# Fitting a minibinder to holo-[acyl-carrier-protein] synthase

This site on holo-[acyl-carrier-protein] synthase from Bacteroidota poses a problem of mixed chemistry. Phenylalanines and a methionine lie among arginines, lysines and acidic residues, so a binder must cover oily surface while leaving nearby charges with partners or access to water.

Target sequence: MILGIGTDLVETARLARRLDDRQFLETVFTSAEIKYCLSKGHPEQHLAARFAAKEAYMKALGTGWSKHADFKEIEVQNSPEGGPLIVLSGATKRYFDKSELKDIFVSLSHTSQHAVAYIIITK

Starting binder, 66 residues: MRVIFEFKSDGLAEFFAEDLNRRLNGEDDDPSFDVSKFKSADELAEAMAARAKSLAGDNVTVTIER

Modelled complex:
């Protein structure tokens, strides 16, 4: 059963302006996310997609204004097949588990100017 | 009532201020972020605190003075 659906659209310029702001990056993104995104030819697009994924996750939860979810605790990883997947940690994971939620599905896309994420959470 | 946000860096504070301004001006067409739905200043303060903590974790301290 689908609990919720979330989508978010992020201007890549928001992340582009902060590529040299290490404190910002380390606060919002995991070390693995930063390493992956900065290895790409257009880091701002990949960072924007991950920011959008974290926001879309929160929208899919439906708790408003990011209650029960921290951005750094929502990690976008790549599966062995290369597609994105969400791994939760910390208090964000504890809330998910206590809420008896099952799966998180994610899809990402971007252009030079925008990144989009789509999240489905099942129960 | 005062809501005080203490971020560990100016960059975090600036990003949060931009993010909060976008939400307060309705720049995300998502009814769950509609400021007009709050019934009191207390509800709004708690929502802003929750957003700041979600974004910055231990890199922000939020104080609500009632």
């Amino acid at each position: 059963m689908i609990l919720g659906i979330g989508t978010d659209l992020v201007e890549t310029a928001r992340l582009a302006r902060r590529l040299d702001d290490r404190q910002f990056l380390e606060t919002v993104f995991t070390s693995a996310e930063i390493k992956y995104c900065l290895s790409k030819g257009h880091p701002e697009q990949h960072l924007a997609a991950r920011f959008a994924a974290k926001e879309a996750y929160m929208k899919a939860l439906g708790t408003g204004w990011s209650k029960h979810a921290d951005f750094k605790e929502i990690e976008v990883q790549n599966s062995p097949e290369g597609g994105p997947l969400i791994v939760l940690s910390g208090a964000t994971k504890r809330y998910f588990d206590k809420s008896e939620l099952k799966d998180i599905f994610v899809s990402l896309s971007h252009t030079s100017q925008h990144a989009v994420a789509y999240i489905i959470i099942t129960k | 009532m005062r809501v005080i946000f203490e971020f560990k860096s100016d960059g975090l504070a600036e990003f949060f201020a931009e993010d909060l301004n976008r939400r307060l001006n309705g720049e995300d067409d998502d009814p769950s972020f509609d400021v007009s739905k709050f019934k009191s200043a207390d509800e709004l303060a708690e929502a802003m605190a929750a957003r700041a903590k979600s974004l910055a974790g231990d890199n922000v301290t939020v104080t609500i003075e009632r």

All structures and effects on binding here are a prediction model's plausible guesses, and none has been measured.

Initially, the binder's first helix rests Leu12 and Phe15 against target Phe24, its second helix sets Leu55 against target Phe51 and Phe71, and the connecting loop passes target Lys59 and Trp65. Each variant is built from, and compared with, the best design so far.

## S32N, A50I and S54L

According to the structural model, S32N, A50I and S54L together increase binding. In the second helix, Leu54 gives up serine's hydrogen bond to the backbone of target Ala69 but packs against Met58, Ala69 and Phe71. Binder Ile50 reaches target Trp65, and Asn32 in the loop hydrogen-bonds to the backbone of target Met58. Burying more nonpolar surface probably helps, though no substitution can be credited alone. All three are kept.

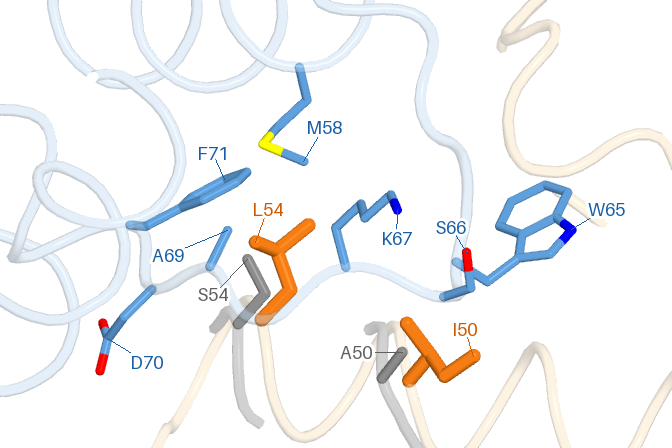
S54L and A50I near target Met58, Trp65 and Phe71, with old side chains gray, new ones orange and target residues blue. Here and below, any dashes link polar atoms that lie close in one sampled model; the discussion ignores those that don't recur across predictions.

## N21Q and D28V

With N21Q and D28V in place, predicted binding rises. Binder position 21, in the first helix, has no stable contact before or after. In the loop, Val28 makes none either, but it removes a negative charge near target Asp8, which may relieve repulsion. Both substitutions carry forward.

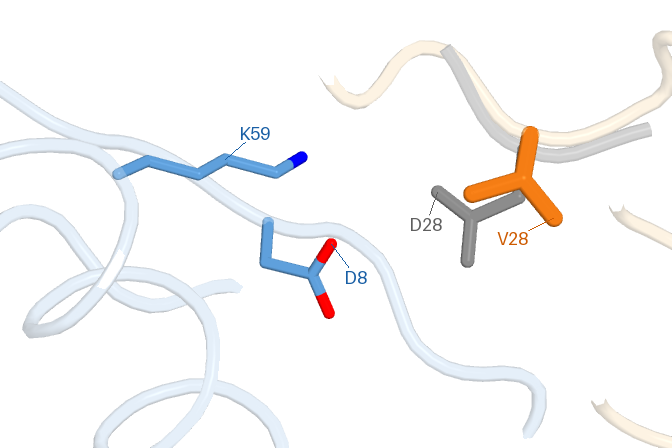
D28V with target Asp8 and Lys59.

## D30K, L54M and A56T

The binder bearing D30K, L54M and A56T is predicted to underperform the best design so far. Its Met54 still meets target Met58 and Phe71 but loses leucine's contacts with Trp65, Ala69 and Asp70. Binder Lys30 only grazes target Lys59, which aspartate lay against. These losses may outweigh the new packing of binder Thr56 against target Thr27, and the variant is dropped.

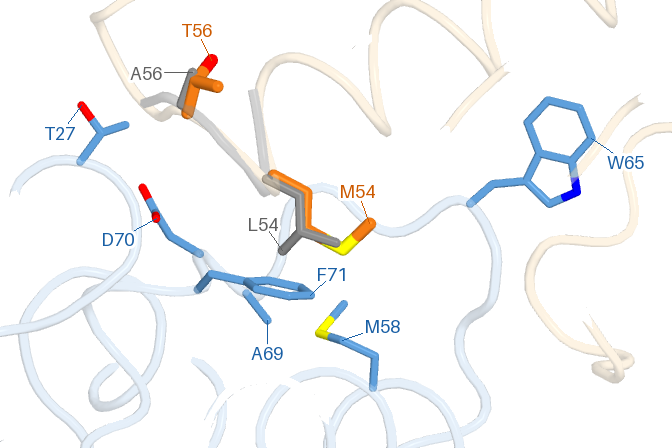
L54M and A56T with target Thr27, Met58 and Phe71.

## F15W and R51V

With F15W and R51V, the binder is expected to bind much less avidly. Its Trp15 retains phenylalanine's contacts, adding target Leu15 and a backbone hydrogen bond with Arg14. In the second helix, however, Val51 cannot replace arginine's salt bridge to target Glu55. The lost charge pair or the bulkier ring could be responsible, and neither substitution stays.

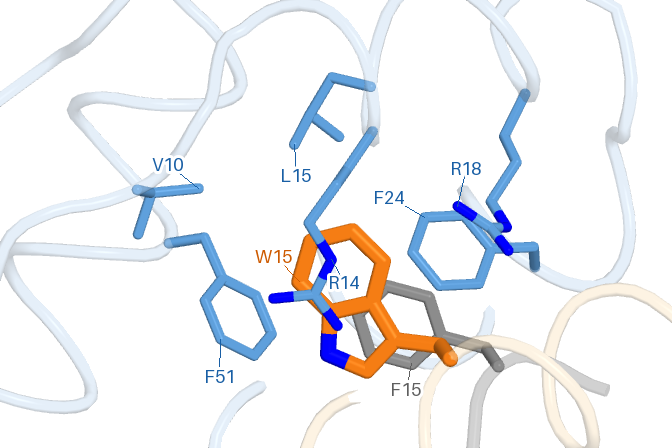
F15W among target Arg14, Leu15, Arg18, Phe24 and Phe51.

## N32V and L54D

According to the model, N32V and L54D sharply decrease binding, and both are rejected. No reliable bound arrangement emerges, so any explanation rests on the earlier structure. Binder Asp54 would bring a charge against target Met58 and Phe71, near acidic Asp70, while binder Val32 has no side-chain group for hydrogen bonding.

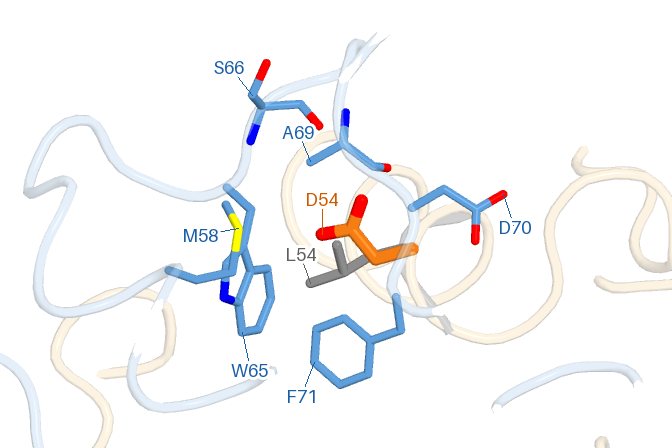
L54D laid onto the earlier design's pose, beside target Met58, Asp70 and Phe71.

## D19R and F33Y

With D19R and F33Y in place, computed binding falls steeply. In the first helix, Arg19 trades aspartate's salt bridge with target Arg14 for bridges to Asp8 and Glu55. Meanwhile, binder Arg23 loses target Glu55, and binder Glu18 switches from target Arg18 to Arg14. Binder Tyr33 meets target Trp65 as phenylalanine did, so the rearranged charge network seems the likelier cause. Both substitutions are discarded.

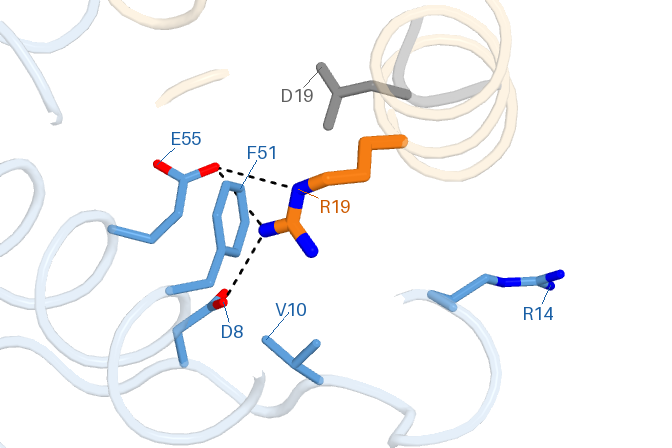
D19R with target Asp8, Arg14, Phe51 and Glu55.

## D19S and L54K

The binder bearing D19S and L54K falls far short of the best design so far in the prediction and is set aside. The model cannot place it with confidence. Presumably its Ser19 forfeits the salt bridge to target Arg14, while its Lys54 brings charge to a largely nonpolar patch.

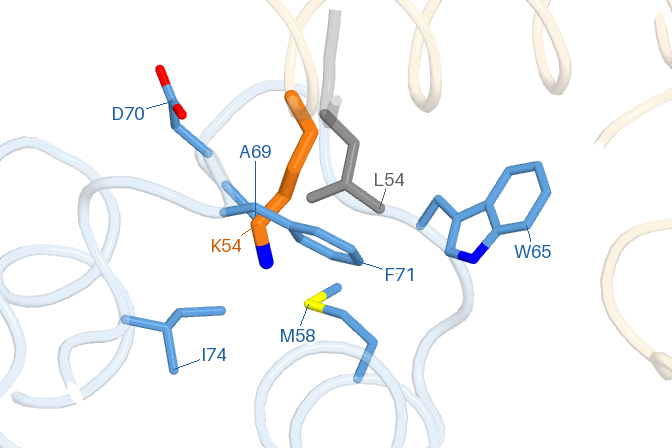
L54K laid onto the earlier design's pose, near target Met58, Trp65 and Phe71.

## N32L and R51W

With N32L and R51W, the model suggests, the binder may well bind less avidly. Its Leu32 lies against target Met58, Gly62 and Gly64 without asparagine's hydrogen bonds. Its Trp51 reaches target Phe71 but gives up the salt bridge to Glu55. New packing apparently fails to repay the lost polar interactions, and neither change is kept.

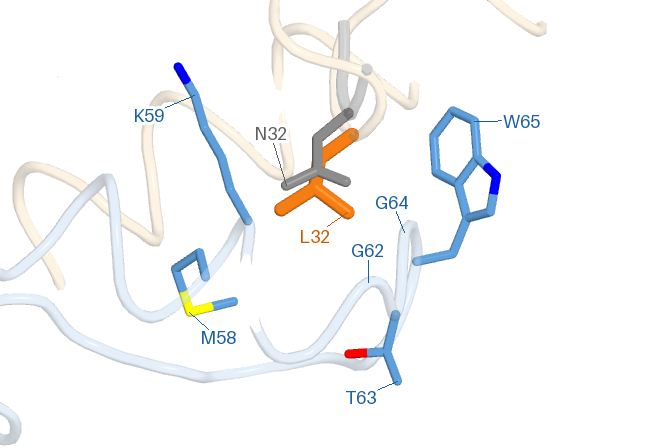
N32L beside target Met58, Gly62 and Gly64.

## N32V and R51N

The structural model has N32V and R51N decreasing binding. Binder Val32 touches target Gly64 but makes no hydrogen bonds, and binder Asn51 finds no lasting partner. The same polar interactions disappear as in the preceding variant, again suggesting that at least one of these positions needs them. The pair is dropped.

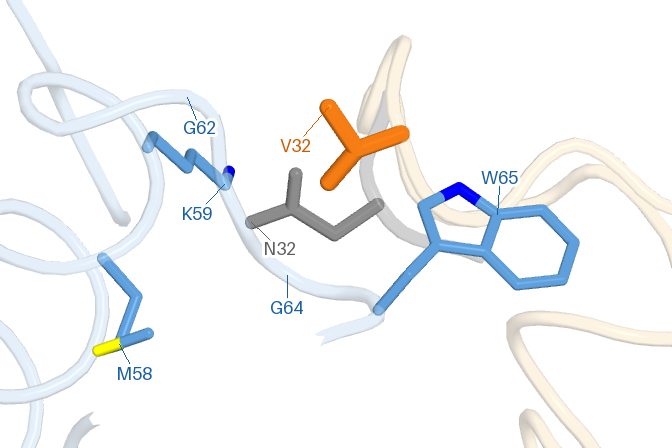
N32V with target Met58, Gly64 and Trp65.

## S9N, D30E and N32T

With S9N, D30E and N32T in the binder's loops, predicted binding falls. Asn9 gains hydrogen bonds to target Asp21 and Gln23, and Glu30 forms a salt bridge with target Lys59. Thr32, however, loses asparagine's hold on the target backbone. That hold may be worth more than the new polar pairs, which must compete with water. None of the three carries forward.

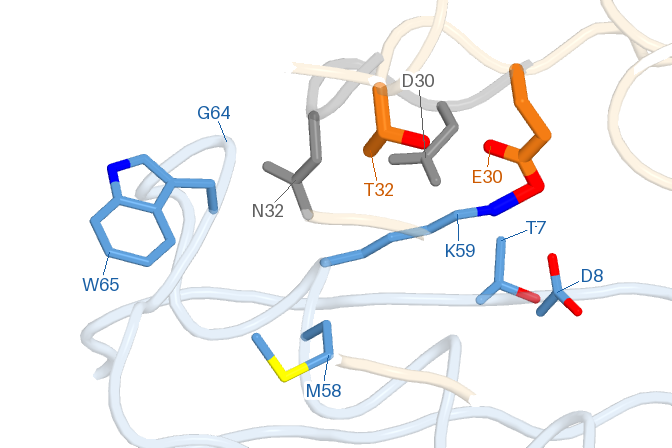
N32T and D30E near target Met58, Lys59 and Gly64.

## L12M and D29Q

The binder bearing L12M and D29Q is predicted to outperform the best design so far. In the first helix, the longer Met12 keeps target Phe24 and Thr27 and also reaches Val28. In the loop, Gln29 preserves a backbone hydrogen bond with target Lys59 while shedding a charge. Fuller hydrophobic packing is a plausible reason, though either change could contribute. Both are adopted.

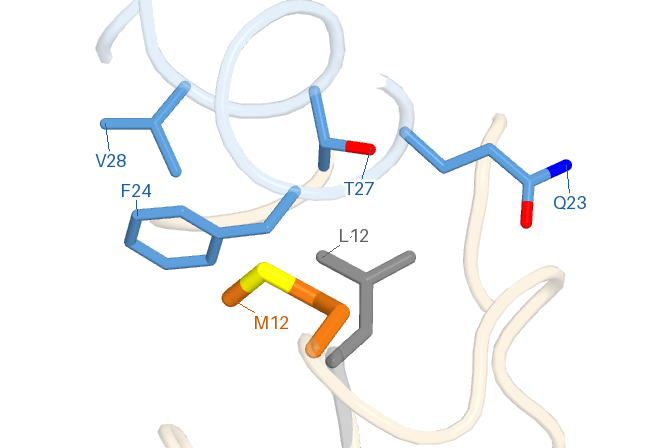
L12M against target Phe24, Thr27 and Val28.

## L54K

With L54K alone, the binder is expected to bind less avidly. Lysine retains target Met58 and Phe71, including the backbone hydrogen bond to the latter, but exchanges Trp65 and Ala69 for Ser66. Binder Asn32 also shifts from target Gly64 and Trp65 toward Thr63. This isolated substitution suggests that the patch prefers a branched, uncharged side chain, and leucine stays.

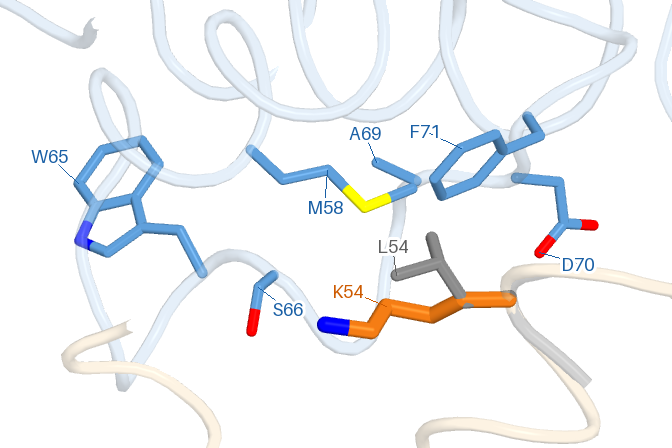
L54K with target Met58, Ser66, Ala69 and Phe71.

## F15K, N32S and R51L

According to the model, F15K, N32S and R51L greatly decrease binding, and all are rejected. There is no trustworthy complex to inspect. Binder Lys15 would replace an aromatic ring with positive charge beside target Arg14 and Arg18, and binder Leu51 could not pair with target Glu55. The shorter Ser32 might also miss the target backbone.

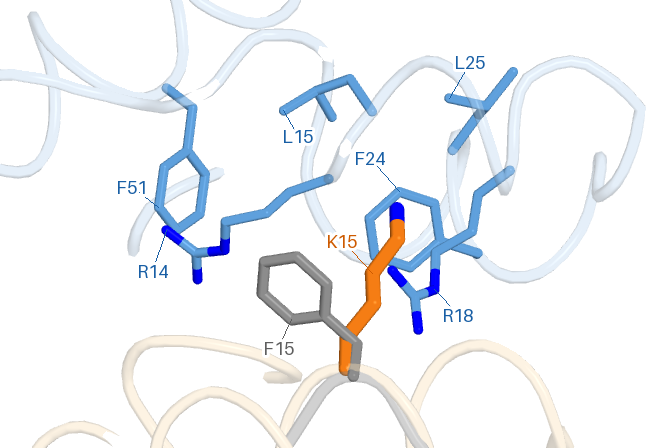
F15K laid onto the earlier design's pose, among target Arg14, Arg18, Phe24 and Phe51.

## N32H

With N32H in place, modelled binding rises. Histidine keeps the hydrogen bond to the backbone of target Met58 and adds others to the backbones of Leu61 and Thr63. Its packing moves from target Gly64 and Trp65 to Met58, Thr63 and Ser66, while binder Arg23, Phe33 and Ile50 also lose target Trp65. A polar ring seems to suit this spot by combining packing with hydrogen bonding. His32 is retained.

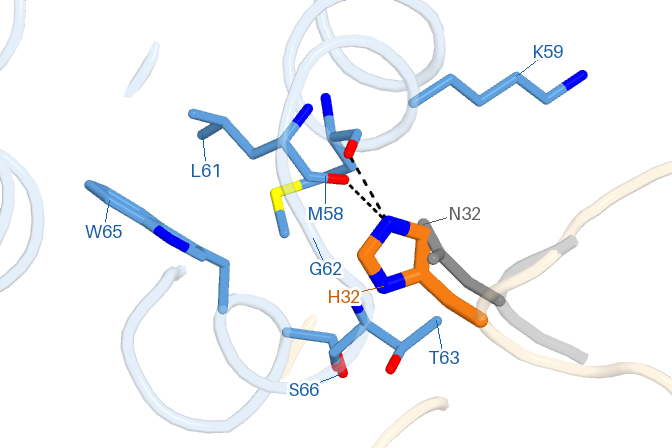
N32H with target Met58, Leu61, Thr63 and Ser66.

## E14D and F15I

The binder bearing E14D and F15I is computed to perform far below the best design so far, and its placement is uncertain. Binder Glu14 only brushed target Arg18, whereas binder Phe15 lay against target Arg14, Arg18, Phe24 and Phe51. Isoleucine probably cannot reproduce that flat contact, and both replacements may weaken the helix. Neither is kept.

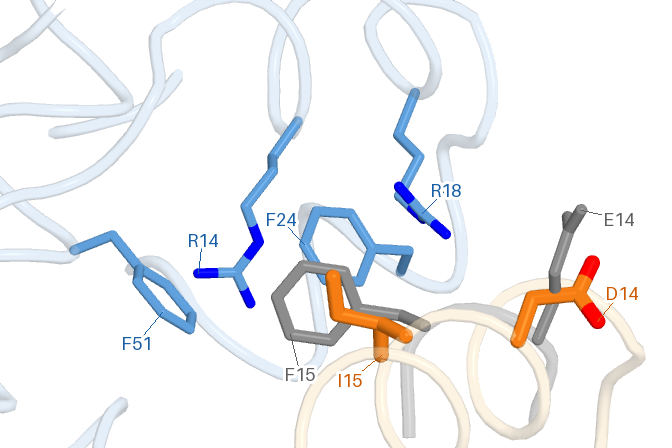
F15I and E14D laid onto the earlier design's pose, with target Arg14, Arg18, Phe24 and Phe51.

## D30E and L55F

With D30E and L55F, the prediction is for much less avid binding. In the second helix, Phe55 keeps target Phe51 but swaps Phe71 for Val28. In the loop, Glu30 slips away from target Lys59, and binder Gln29 and His32 lose their hydrogen bonds to target Lys59 and Met58, respectively. Either larger side chain might unsettle the fit, and both are discarded.

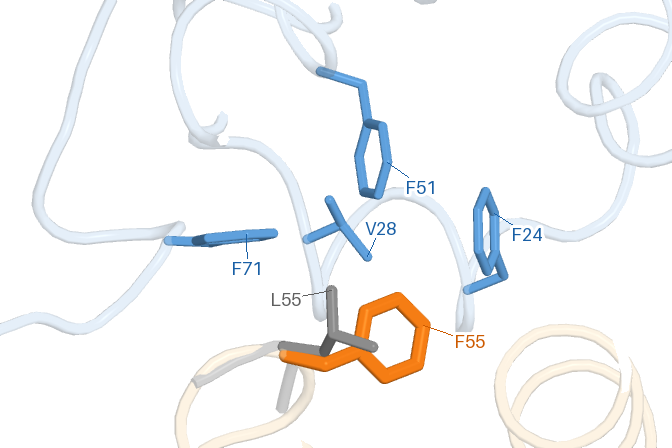
L55F among target Phe24, Val28, Phe51 and Phe71.

## What this target wants from a binder

The best design overall is the N32H variant, which differs from the start by L12M, N21Q, D28V, D29Q, S32H, A50I and S54L. It is predicted to bind far better than the starting binder, with a confidently modelled interface.

Final sequence: MRVIFEFKSDGMAEFFAEDLQRRLNGEVQDPHFDVSKFKSADELAEAMAIRAKLLAGDNVTVTIER

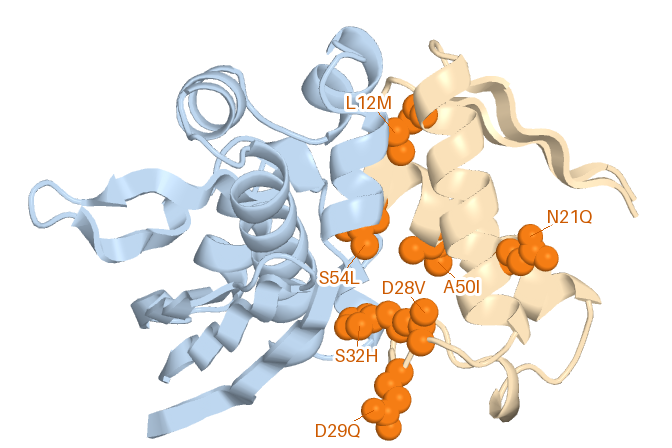
The final complex, with the target pale blue, the binder pale orange and side chains that differ from the start as orange spheres.

The predictions favor a fitted hydrophobic center: binder Met12 on target Phe24 and Val28, Phe15 on target Phe24 and Phe51, Leu54 on target Met58 and Phe71, and Leu55 on target Phe51 and Phe71. Around it, they favor acidic binder residues at 18 and 19 facing target Arg14, Arg17 and Arg18, arginines at 23 and 51 facing target Glu55, and histidine at 32 bonding to the target backbone.

They disfavor charge at binder positions 15 and 54, larger rings at 15 and 55, and giving up the polar interactions at 19, 32 and 51, even in exchange for new contacts. Only histidine over asparagine at 32 and leucine over lysine at 54 rest on single substitutions. The other preferences are inferred from combined changes and modelled contacts.